Our target is a stretch of the retrovirus-related Pol polyprotein from transposon TNT 1-94, from Endopterygota, possibly a single domain.

Its sequence is: MSSNYVVSMPKLKGRENYQEWAFAAENFLVLEGTSDYIKVTNPDEAAADAKTKAKLILTIDSSLYVHIKYVENTKELWEKLKHLFDDSGFTEGSTC

We start from this antibody Fv: VH: QVQLKESGPGLVAPSQSLSITCTVSGFSLARYNLNWVRQPPGKGLEWLGMIEPNGDTDYNSALKSRLSISKDNSKSQVFLKMNSLHTDDTARYYCARLPTGPAYYWGQGTTLTVSS VL: DIQMTQSPASLSASVGETVTITCRASGNDLYDAAWYQQKQGKSPQLLVYYTKKLADGVPSRFSGSGSGTQYSLKINSLQPEDFGSYYCQHDLQPPFTFGGGTKLEIK

Backbone model:
């Protein structure tokens, strides 16, 4: 259904392309109708959430899997990747 | 609504074996890890091990030779077994989904006393 | 297994004071830490995940920080309800080792 978009997305490699990847990933989720899973976790939709998480993982370089293997849902995956690689709010000098 | 409940023997003699069952509801063991943690009276928390959705296990290396974690997904149960009990194994035993983000769930725990 | 060395083991402070609890991971840096509060007779309650993110419902007087293998939990303006035990935990991947704990007593 939407597998062509997953194939055409940039692979997340780390800080160097996080912004590009995140923009593409957010729009992919809009096309899928699943963008709410990065904002809110709904226990009643655990299977659909797990499928969304799996699709996002396919857009992540395998070198990064150690950091995300144990996250439990799409919202946690999204927040973890932002924590690891989004440096737009964490530039040097923001540590206090 | 996620719930975890431990059940065990309460009192066990030294050198015998422990078996504790964690019964879960509100989530699938085929999708989520489950952890065991214990706390001796008046002491700190000690991670014992984890079982993954695919059945793979990971153990606290200091206890690994005595521990076994298994599960039955269809019954929503996880089992902790520990051999060769000592009085030092007296503790409250918890099953838990430990946080990998903001969400976490702990059982109320069950007390095991190993009497000498 | 990774060890989490937590200090101090016990701490007495007055209401209104600021306290800091520290935790040091053995081995390599870049792991994350979680922090828990435990009231006597209760299961642990999450305060901080990903080193510095507050869990839902946790008052803003709590804050977490970390650099390399060093992690801290800070409690500003200590309140009577903050009495209890505090634990750090390695939270990236197993082993999910806990620190030895800090017993916080309010004078």
């Amino acid at each position: 259904m939407s597998s062509n978009y997953v194939v055409s997305m940039p692979k997340l490699k780390g800080r160097e392309n996080y912004q590009e990847w995140a923009f593409a990933a957010e729009n992919f989720l809009v096309l899928e109708g699943t963008s709410d899973y990065i904002k809110v976790t709904n226990p009643d939709e655990a299977a659909a959430d797990a499928k969304t998480k799996a699709k996002l993982i396919l857009t992540i370089d395998s070198s990064l899997y150690v950091h995300i293997k144990y996250v439990e849902n799409t919202k946690e995956l999204w927040e973890k990747l932002k924590h690891l690689f989004d440096d737009s709010g964490f530039t040097e000098g923001s540590t206090c | 609504q996620v719930q975890l409940k431990e059940s065990g023997p309460g009192l066990v003699a030294p050198s015998q074996s422990l078996s504790i069952t964690c019964t879960v509801s509100g989530f699938s063991l085929a999708r989520y890890n489950l952890n065991w943690v214990r706390q001796p009276p008046g002491k700190g928390l000690e991670w014992l091990g984890m079982i993954e959705p695919n059945g793979d296990t990971d153990y606290n290396s200091a206890l690994k030779s005595r521990l076994s974690i298994s599960k039955d997904n269809s019954k929503s149960q996880v089992f902790l077994k520990m051999n060769s009990l000592h009085t030092d194994d007296t503790a409250r035993y918890y099953c838990a989904r430990l946080p990998t983000g903001p969400a976490y769930y702990w059982g109320q725990g069950t007390t095991l006393t190993v009497s000498s | 297994d990774i060890q989490m060395t937590q200090s101090p083991a016990s701490l007495s402070a007055s209401v209104g004071e600021t306290v800091t609890i520290t935790c040091r991971a053995s081995g390599n840096d870049l792991y994350d830490a979680a922090w828990y509060q435990q009231k006597q007779g209760k299961s642990p309650q999450l305060l901080v995940y990903y080193t510095k993110k507050l869990a839902d419902g946790v008052p803003s007087r709590f804050s977490g920080s970390g650099s390399g293998t060093q992690y801290s939990l800070k409690i500003n303006s200590l309140q009577p309800e903050d009495f209890g035990s505090y634990y750090c935990q390695h939270d990236l991947q197993p082993p999910f080792t806990f620190g030895g704990g800090t017993k916080l007593e309010i004078k």

The site is largely helical, with Tyr70 and Glu72 in a loop and Glu76, Lys80 and His83 along the following helix. Binder residues always carry VH or VL and are numbered sequentially along each chain; unlabelled residues are the target's. All the structures and binding effects we will discuss are computed, and none has been measured.

At the outset, VH Met50, VH Glu52, VH Thr100, VL Gln93 and VL Pro94 surround Tyr70. VH Arg97 forms a salt bridge with Glu72, VL Asp32 forms one with Lys80, and VL Tyr50 lies along the helix. This is our working design, and each mutant is made from, and compared with, the best so far.

We begin with VH Arg31→Gly/VL Lys52→Glu, and predicted binding is essentially unchanged. VH Arg31 rested on Ala47, whereas the glycine just grazes Glu72. VL position 52 swaps a glancing contact with Phe90 for one with His83. Both positions seem peripheral, and we keep the working design.

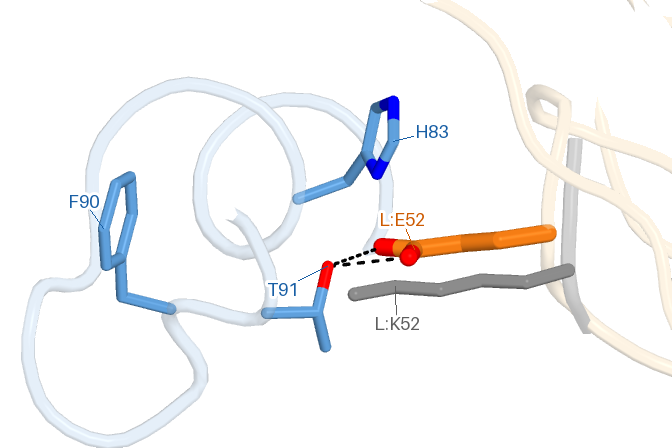
VL Lys52→Glu near His83 and Phe90, with the old side chain gray, the new one orange and target residues blue. These views use one predicted model apiece and draw its polar contacts as dashes; some don't hold up in repeat predictions, and the text doesn't count them.

VH Arg97→Tyr/VL Pro94→Tyr is predicted to bind far worse. The mutant cannot be placed reliably, so we can only reason from what it removes. Tyrosine lacks the charge that paired VH Arg97 with Glu72, and a large ring at VL position 94 may crowd Tyr70.

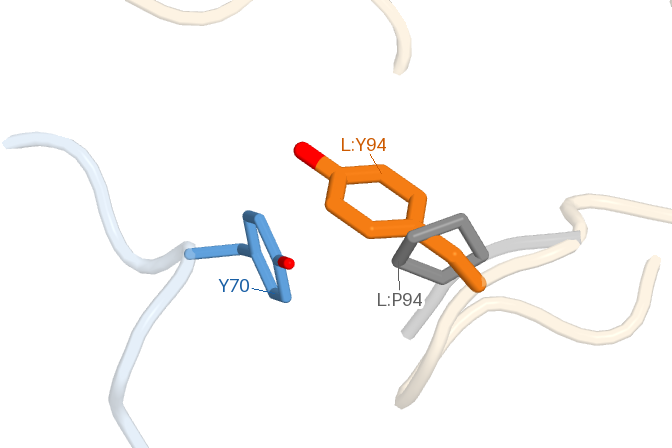
VL Pro94→Tyr beside Tyr70, with the mutant laid onto the earlier design's pose.

With VH Arg97→Gly/VL Lys52→Arg/VL Leu92→Ile, the modelled interaction gets much weaker. Again there is no trustworthy arrangement to inspect. Losing the Glu72 salt bridge is the shared suspect, although reshaping VL Leu92, which lay against His67, could contribute.

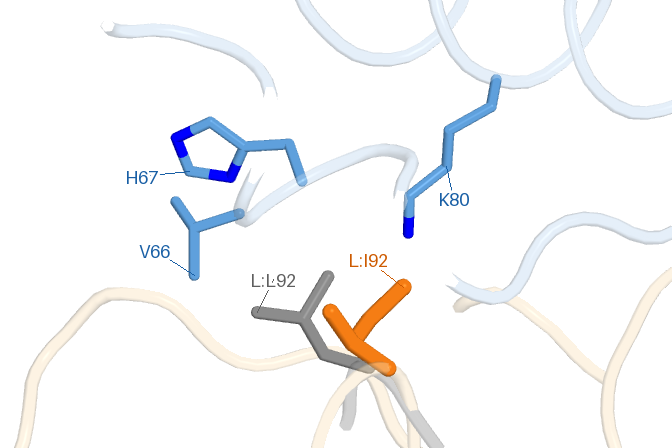
VL Leu92→Ile near Val66, His67 and Lys80, overlaid on the earlier design's pose.

VH Gly101→Gln/VL Thr51→Ile/VL Pro94→Gly comes out far behind in the prediction. Its placement is uncertain too. VH Gly101 skimmed Glu76, perhaps leaving little room for a side chain, and glycine at VL position 94 removes the ring that met Tyr70. VL Thr51 had no lasting contact.

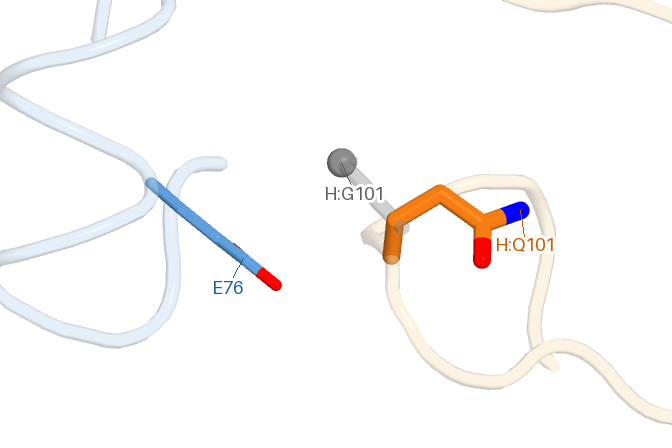
VH Gly101→Gln next to Glu76.

For VH Tyr32→Ser/VL Asp91→Thr/VL Pro94→Ala, predicted binding is improved. The new residues only brush Glu72, Lys80 and Tyr70, respectively, but the binder shifts. VH Asn33 now hydrogen bonds to the Tyr70 backbone and to Glu72, while bonds from VH Glu52 to Tyr70 and VH Thr100 to Glu76 disappear. Smaller side chains may let VH Asn33 reach the loop, though we cannot credit any single mutation. This becomes the working design.

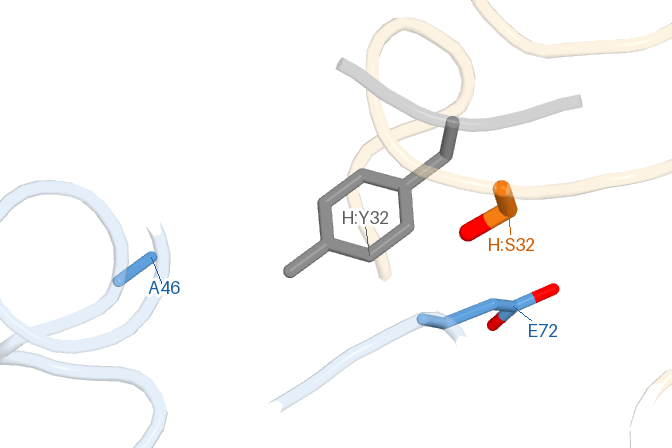
VH Tyr32→Ser near Ala46 and Glu72.

VH Thr100→Ser/VL Gln93→Asp is predicted to bind about as well as that design. The VH serine gives up threonine's contact with Tyr70, including a bond to its backbone, and hydrogen bonds to Glu76 instead. The VL aspartate loosens the contact with Val66. It looks like an even trade, and neither mutation is kept.

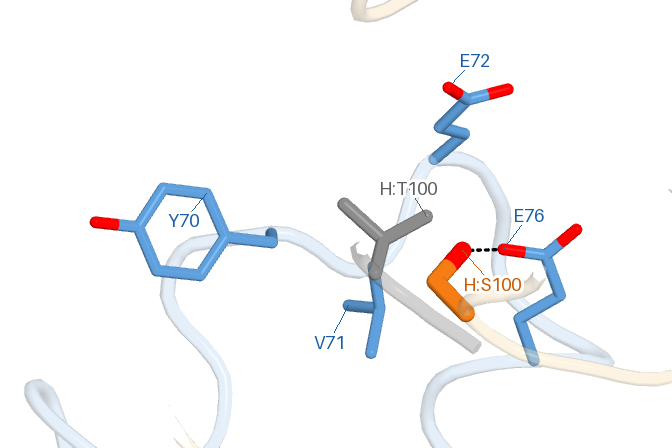
VH Thr100→Ser among Tyr70, Val71, Glu72 and Glu76.

VH Asn33→Arg/VH Arg97→Val/VL Ala94→Val is expected to reduce affinity sharply. No dependable complex emerges. The mutant replaces both the asparagine that gripped the target's loop and the arginine paired with Glu72, and the new arginine at VH position 33 apparently cannot compensate.

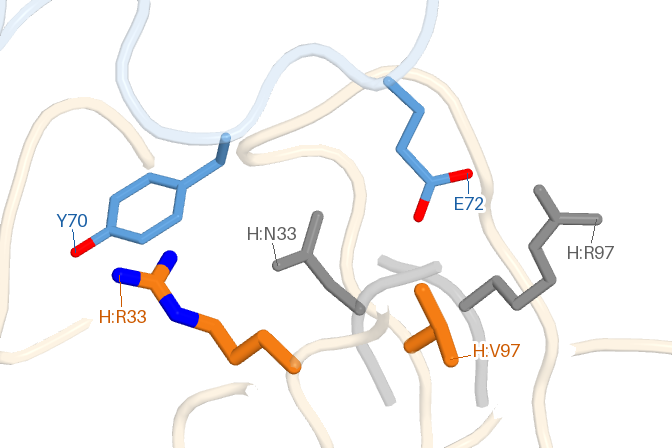
VH Asn33→Arg and VH Arg97→Val near Tyr70 and Glu72.

With VL Asp32→Gly/VL Tyr49→Phe/VL Thr51→Val, predicted binding is reduced. VL Asp32 lay against His83 and hydrogen bonded to it, and glycine does neither. VL Val51 moves closer to His83, while framework position VL 49 stays out of contact. A nonpolar touch probably fails to replace the aspartate's polar interaction.

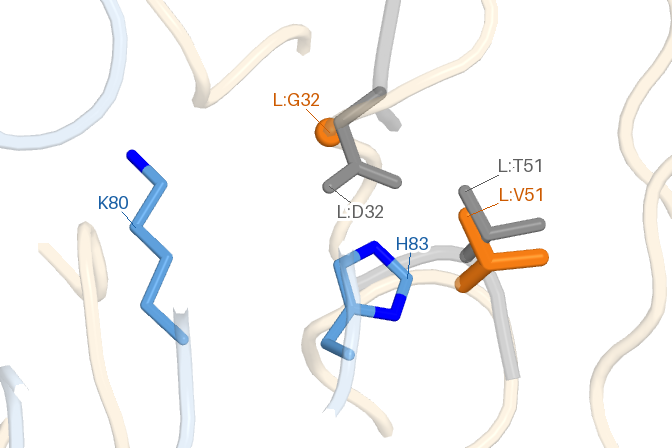
VL Asp32→Gly and VL Thr51→Val near Lys80 and His83.

VH Met50→Tyr/VH Arg97→Glu falls far behind in the prediction. The model finds no convincing placement. We would expect a glutamate to repel Glu72 where arginine attracted it, and the stiffer tyrosine may not fit against Tyr70 as VH Met50 did.

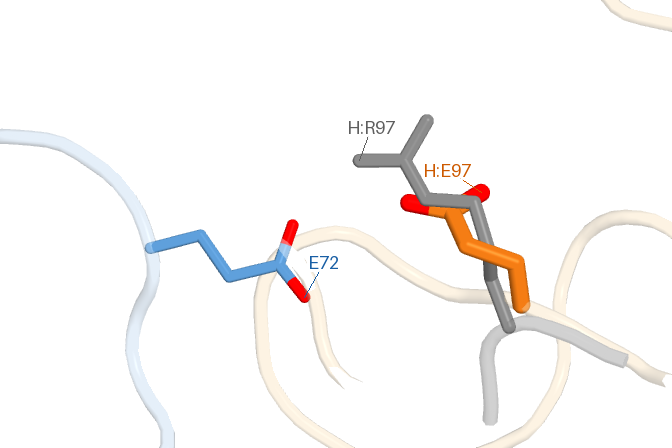
VH Arg97→Glu by Glu72, with the mutant superimposed on the earlier design's pose.

VH Arg97→Lys/VL Tyr50→Leu leaves predicted binding about the same. Lysine preserves the Glu72 salt bridge, suggesting that positive charge is what the other replacements lacked. VL Leu50 still covers Lys80 and His83, though it loses Glu79, and VH Thr100 regains its bond to Glu76. The working design stays.

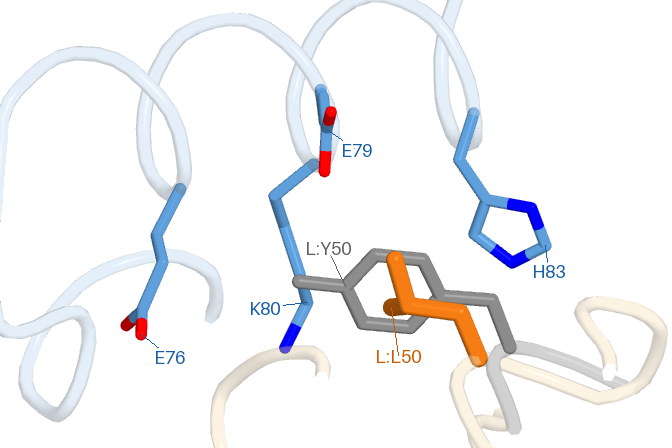
VL Tyr50→Leu facing Glu76, Glu79, Lys80 and His83.

For VL Tyr50→Ser/VL Gln93→Met/VL Phe96→Met, the modelled interaction is much weaker. VL Ser50 scarcely reaches His83 and leaves Glu79 and Lys80. VL Met93 loosens the hold on Val66, while VL Met96 still meets Tyr70. New hydrogen bonds, from VH Asp58 to Tyr70 and VH Thr100 to Glu76, do not rescue it. Since leucine was tolerated, lost bulk at VL position 50 is a plausible cause.

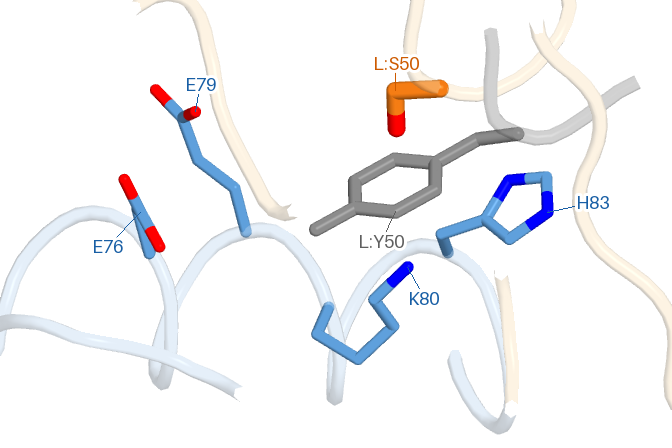
VL Tyr50→Ser opposite Glu76, Glu79, Lys80 and His83.

VH Leu98→Met/VH Thr100→Ser comes out ahead in the prediction. Neither residue at VH position 98 steadily touches the target, and the serine trades its Tyr70 contacts for a light touch on Glu72 and Glu76. But the binder resettles: VH Pro99 meets Tyr70, and the backbones of VH Gly101 and VL Tyr50 hydrogen bond to Glu76 and His83, respectively. The same serine brought no gain in different company, so the benefit may lie in how this pair shapes CDR-H3. We carry both forward.

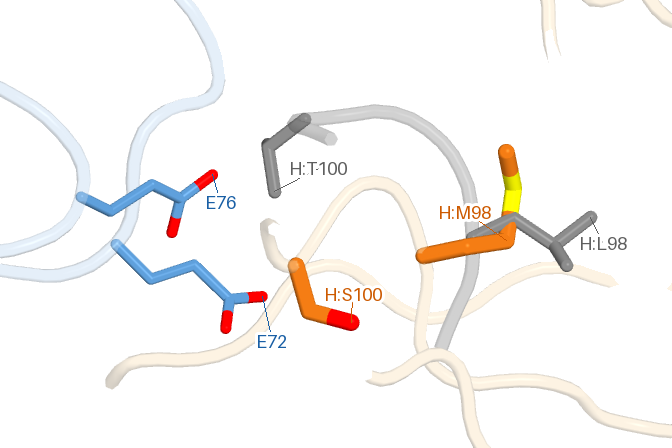
VH Thr100→Ser and VH Leu98→Met near Glu72 and Glu76, with the old binder laid onto the new pose.

VH Pro99→Ser/VH Gly101→Lys is predicted to bind worse. The serine leaves Tyr70 for Glu72 and a hydrogen bond to Glu76. The lysine forms a salt bridge with Glu79, but sits near the like-charged Lys75 and loses glycine's backbone bond. The binder shifts, shedding VL contacts with Val66, Tyr70 and His83. The new polar pairs seem not to repay that disruption.

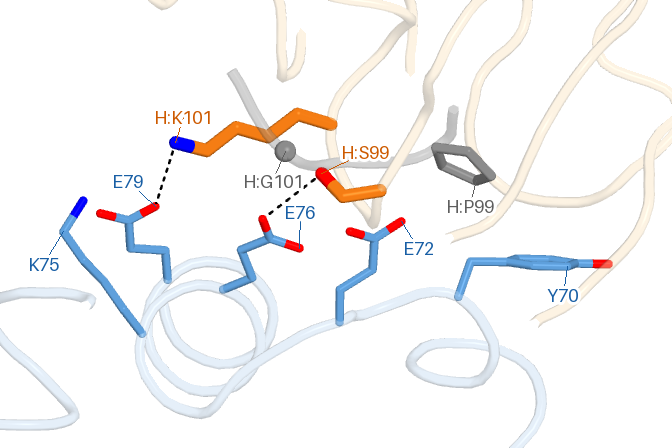
VH Pro99→Ser and VH Gly101→Lys with Tyr70, Glu72, Lys75, Glu76 and Glu79.

With VH Pro99→Asn/VL Tyr50→Arg, predicted binding is greatly reduced. We get no reliable structure. The proline ring that met Tyr70 is gone, and the VL arginine would bring positive charge close to Lys80; either could be responsible.

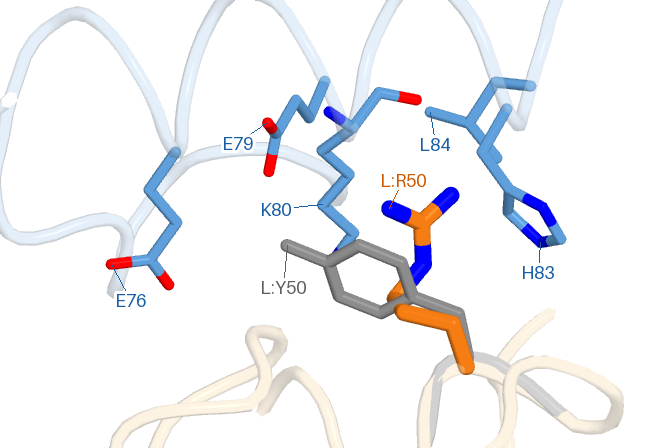
VL Tyr50→Arg near Glu79, Lys80 and His83, overlaid on the earlier design's pose.

VL Lys52→Asp/VL Lys53→Glu/VL Phe96→Leu is expected to enhance affinity. VL Asp52 gains a hydrogen bond to His83, VL Glu53 keeps the lysine's contact with that residue, and VL Leu96 eases away from Tyr70. Acidic side chains plausibly suit the region of Lys80 and His83, although glutamate at VL position 52 brought no gain earlier and none of these mutations was tested alone. This is the new working design.

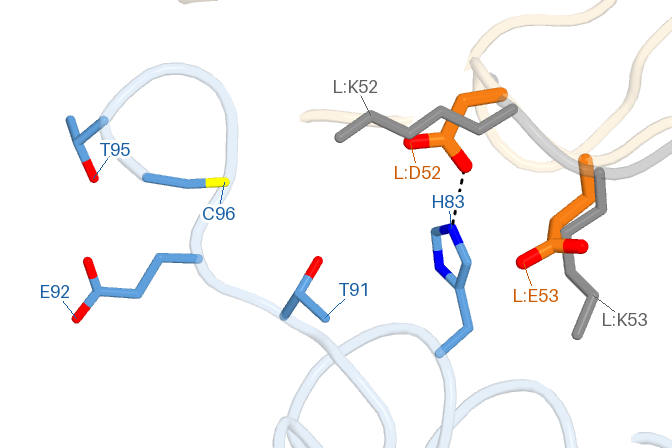
VL Lys52→Asp and VL Lys53→Glu near His83, Thr91 and Glu92.

For VH Arg31→Thr/VH Pro99→Ser/VL Ala33→Val, the modelled interaction gets weaker. VH position 31 loses Ala46, and VL position 33 remains out of contact. VH Ser99 again turns from Tyr70 toward Glu72 and Glu76. VH Ser100 picks up Tyr70, but VH Asn33 loses its hold there and its backbone bond to Glu72. The proline may help keep that network aligned.

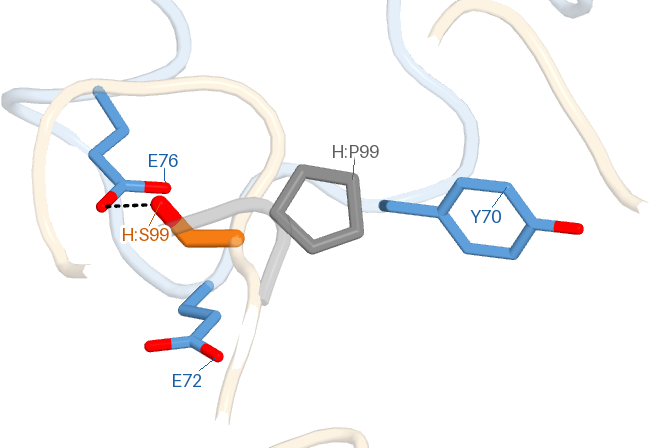
VH Pro99→Ser near Tyr70, Glu72 and Glu76.

VH Glu52→Phe/VH Pro99→Ser/VL Gln93→Asp is predicted to bind much worse. The phenylalanine lies against Lys69 and Tyr70 but cannot keep glutamate's salt bridge to Lys69, which passes to VH Asp58. VH Ser99 bonds to Glu76 and VL Asp93 to His67, yet VH Asn33, VH Gly101 and VL Asp52 lose hydrogen bonds to Glu72, Glu76 and His83, respectively. Those scattered losses probably outweigh the gains.

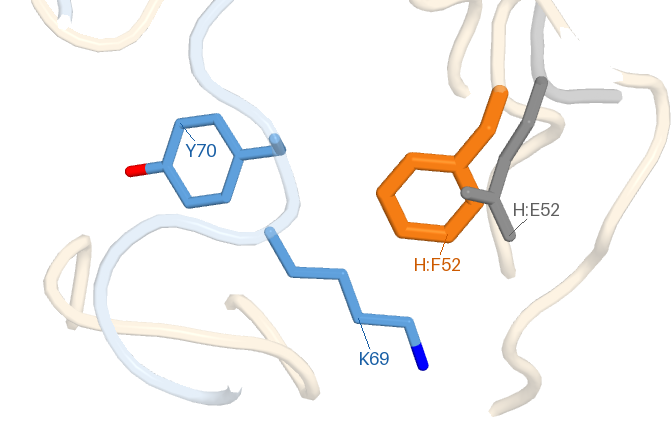
VH Glu52→Phe against Lys69 and Tyr70.

The best design overall therefore carries VH Tyr32→Ser/VH Leu98→Met/VH Thr100→Ser and VL Lys52→Asp/VL Lys53→Glu/VL Asp91→Thr/VL Pro94→Ala/VL Phe96→Leu. It is predicted to bind far better than the start, with a confidently modelled interface.

Its sequence is: VH: QVQLKESGPGLVAPSQSLSITCTVSGFSLARSNLNWVRQPPGKGLEWLGMIEPNGDTDYNSALKSRLSISKDNSKSQVFLKMNSLHTDDTARYYCARMPSGPAYYWGQGTTLTVSS VL: DIQMTQSPASLSASVGETVTITCRASGNDLYDAAWYQQKQGKSPQLLVYYTDELADGVPSRFSGSGSGTQYSLKINSLQPEDFGSYYCQHTLQAPLTFGGGTKLEIK

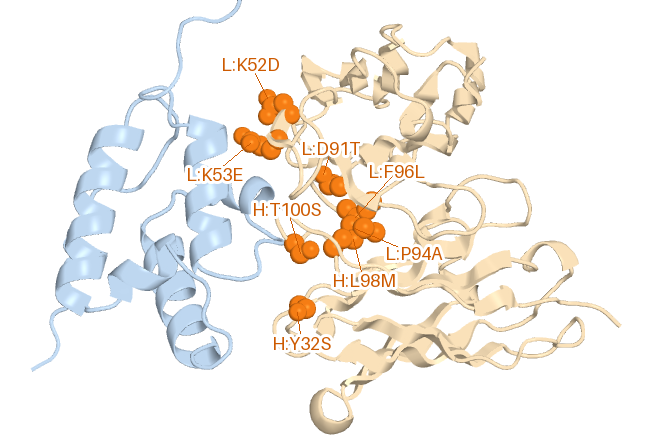
The final complex, with the target pale blue, the binder pale orange and side chains that differ from the start as orange spheres.

So what does this target want? At its loop, the predictions favor a positive charge facing Glu72, arginine or lysine at VH position 97, and VH Asn33 bonding to Glu72 and the Tyr70 backbone. They favor VH Met50 and VH Pro99 against Tyr70, a small alanine at VL position 94, and VH Glu52 paired with Lys69.

Along the helix, they favor glycine at VH position 101, offering its backbone to Glu76, and a bulky uncharged residue at VL position 50. Around Lys80 and His83 they favor acidic residues at VL positions 32, 52 and 53.

They argue against removing the charge at VH position 97, replacing VH Pro99 with a polar residue, or putting a tiny or positive side chain at VL position 50. Because mutations came in groups, these preferences remain inferences, and a new contact appears worthwhile only when the surrounding network survives it.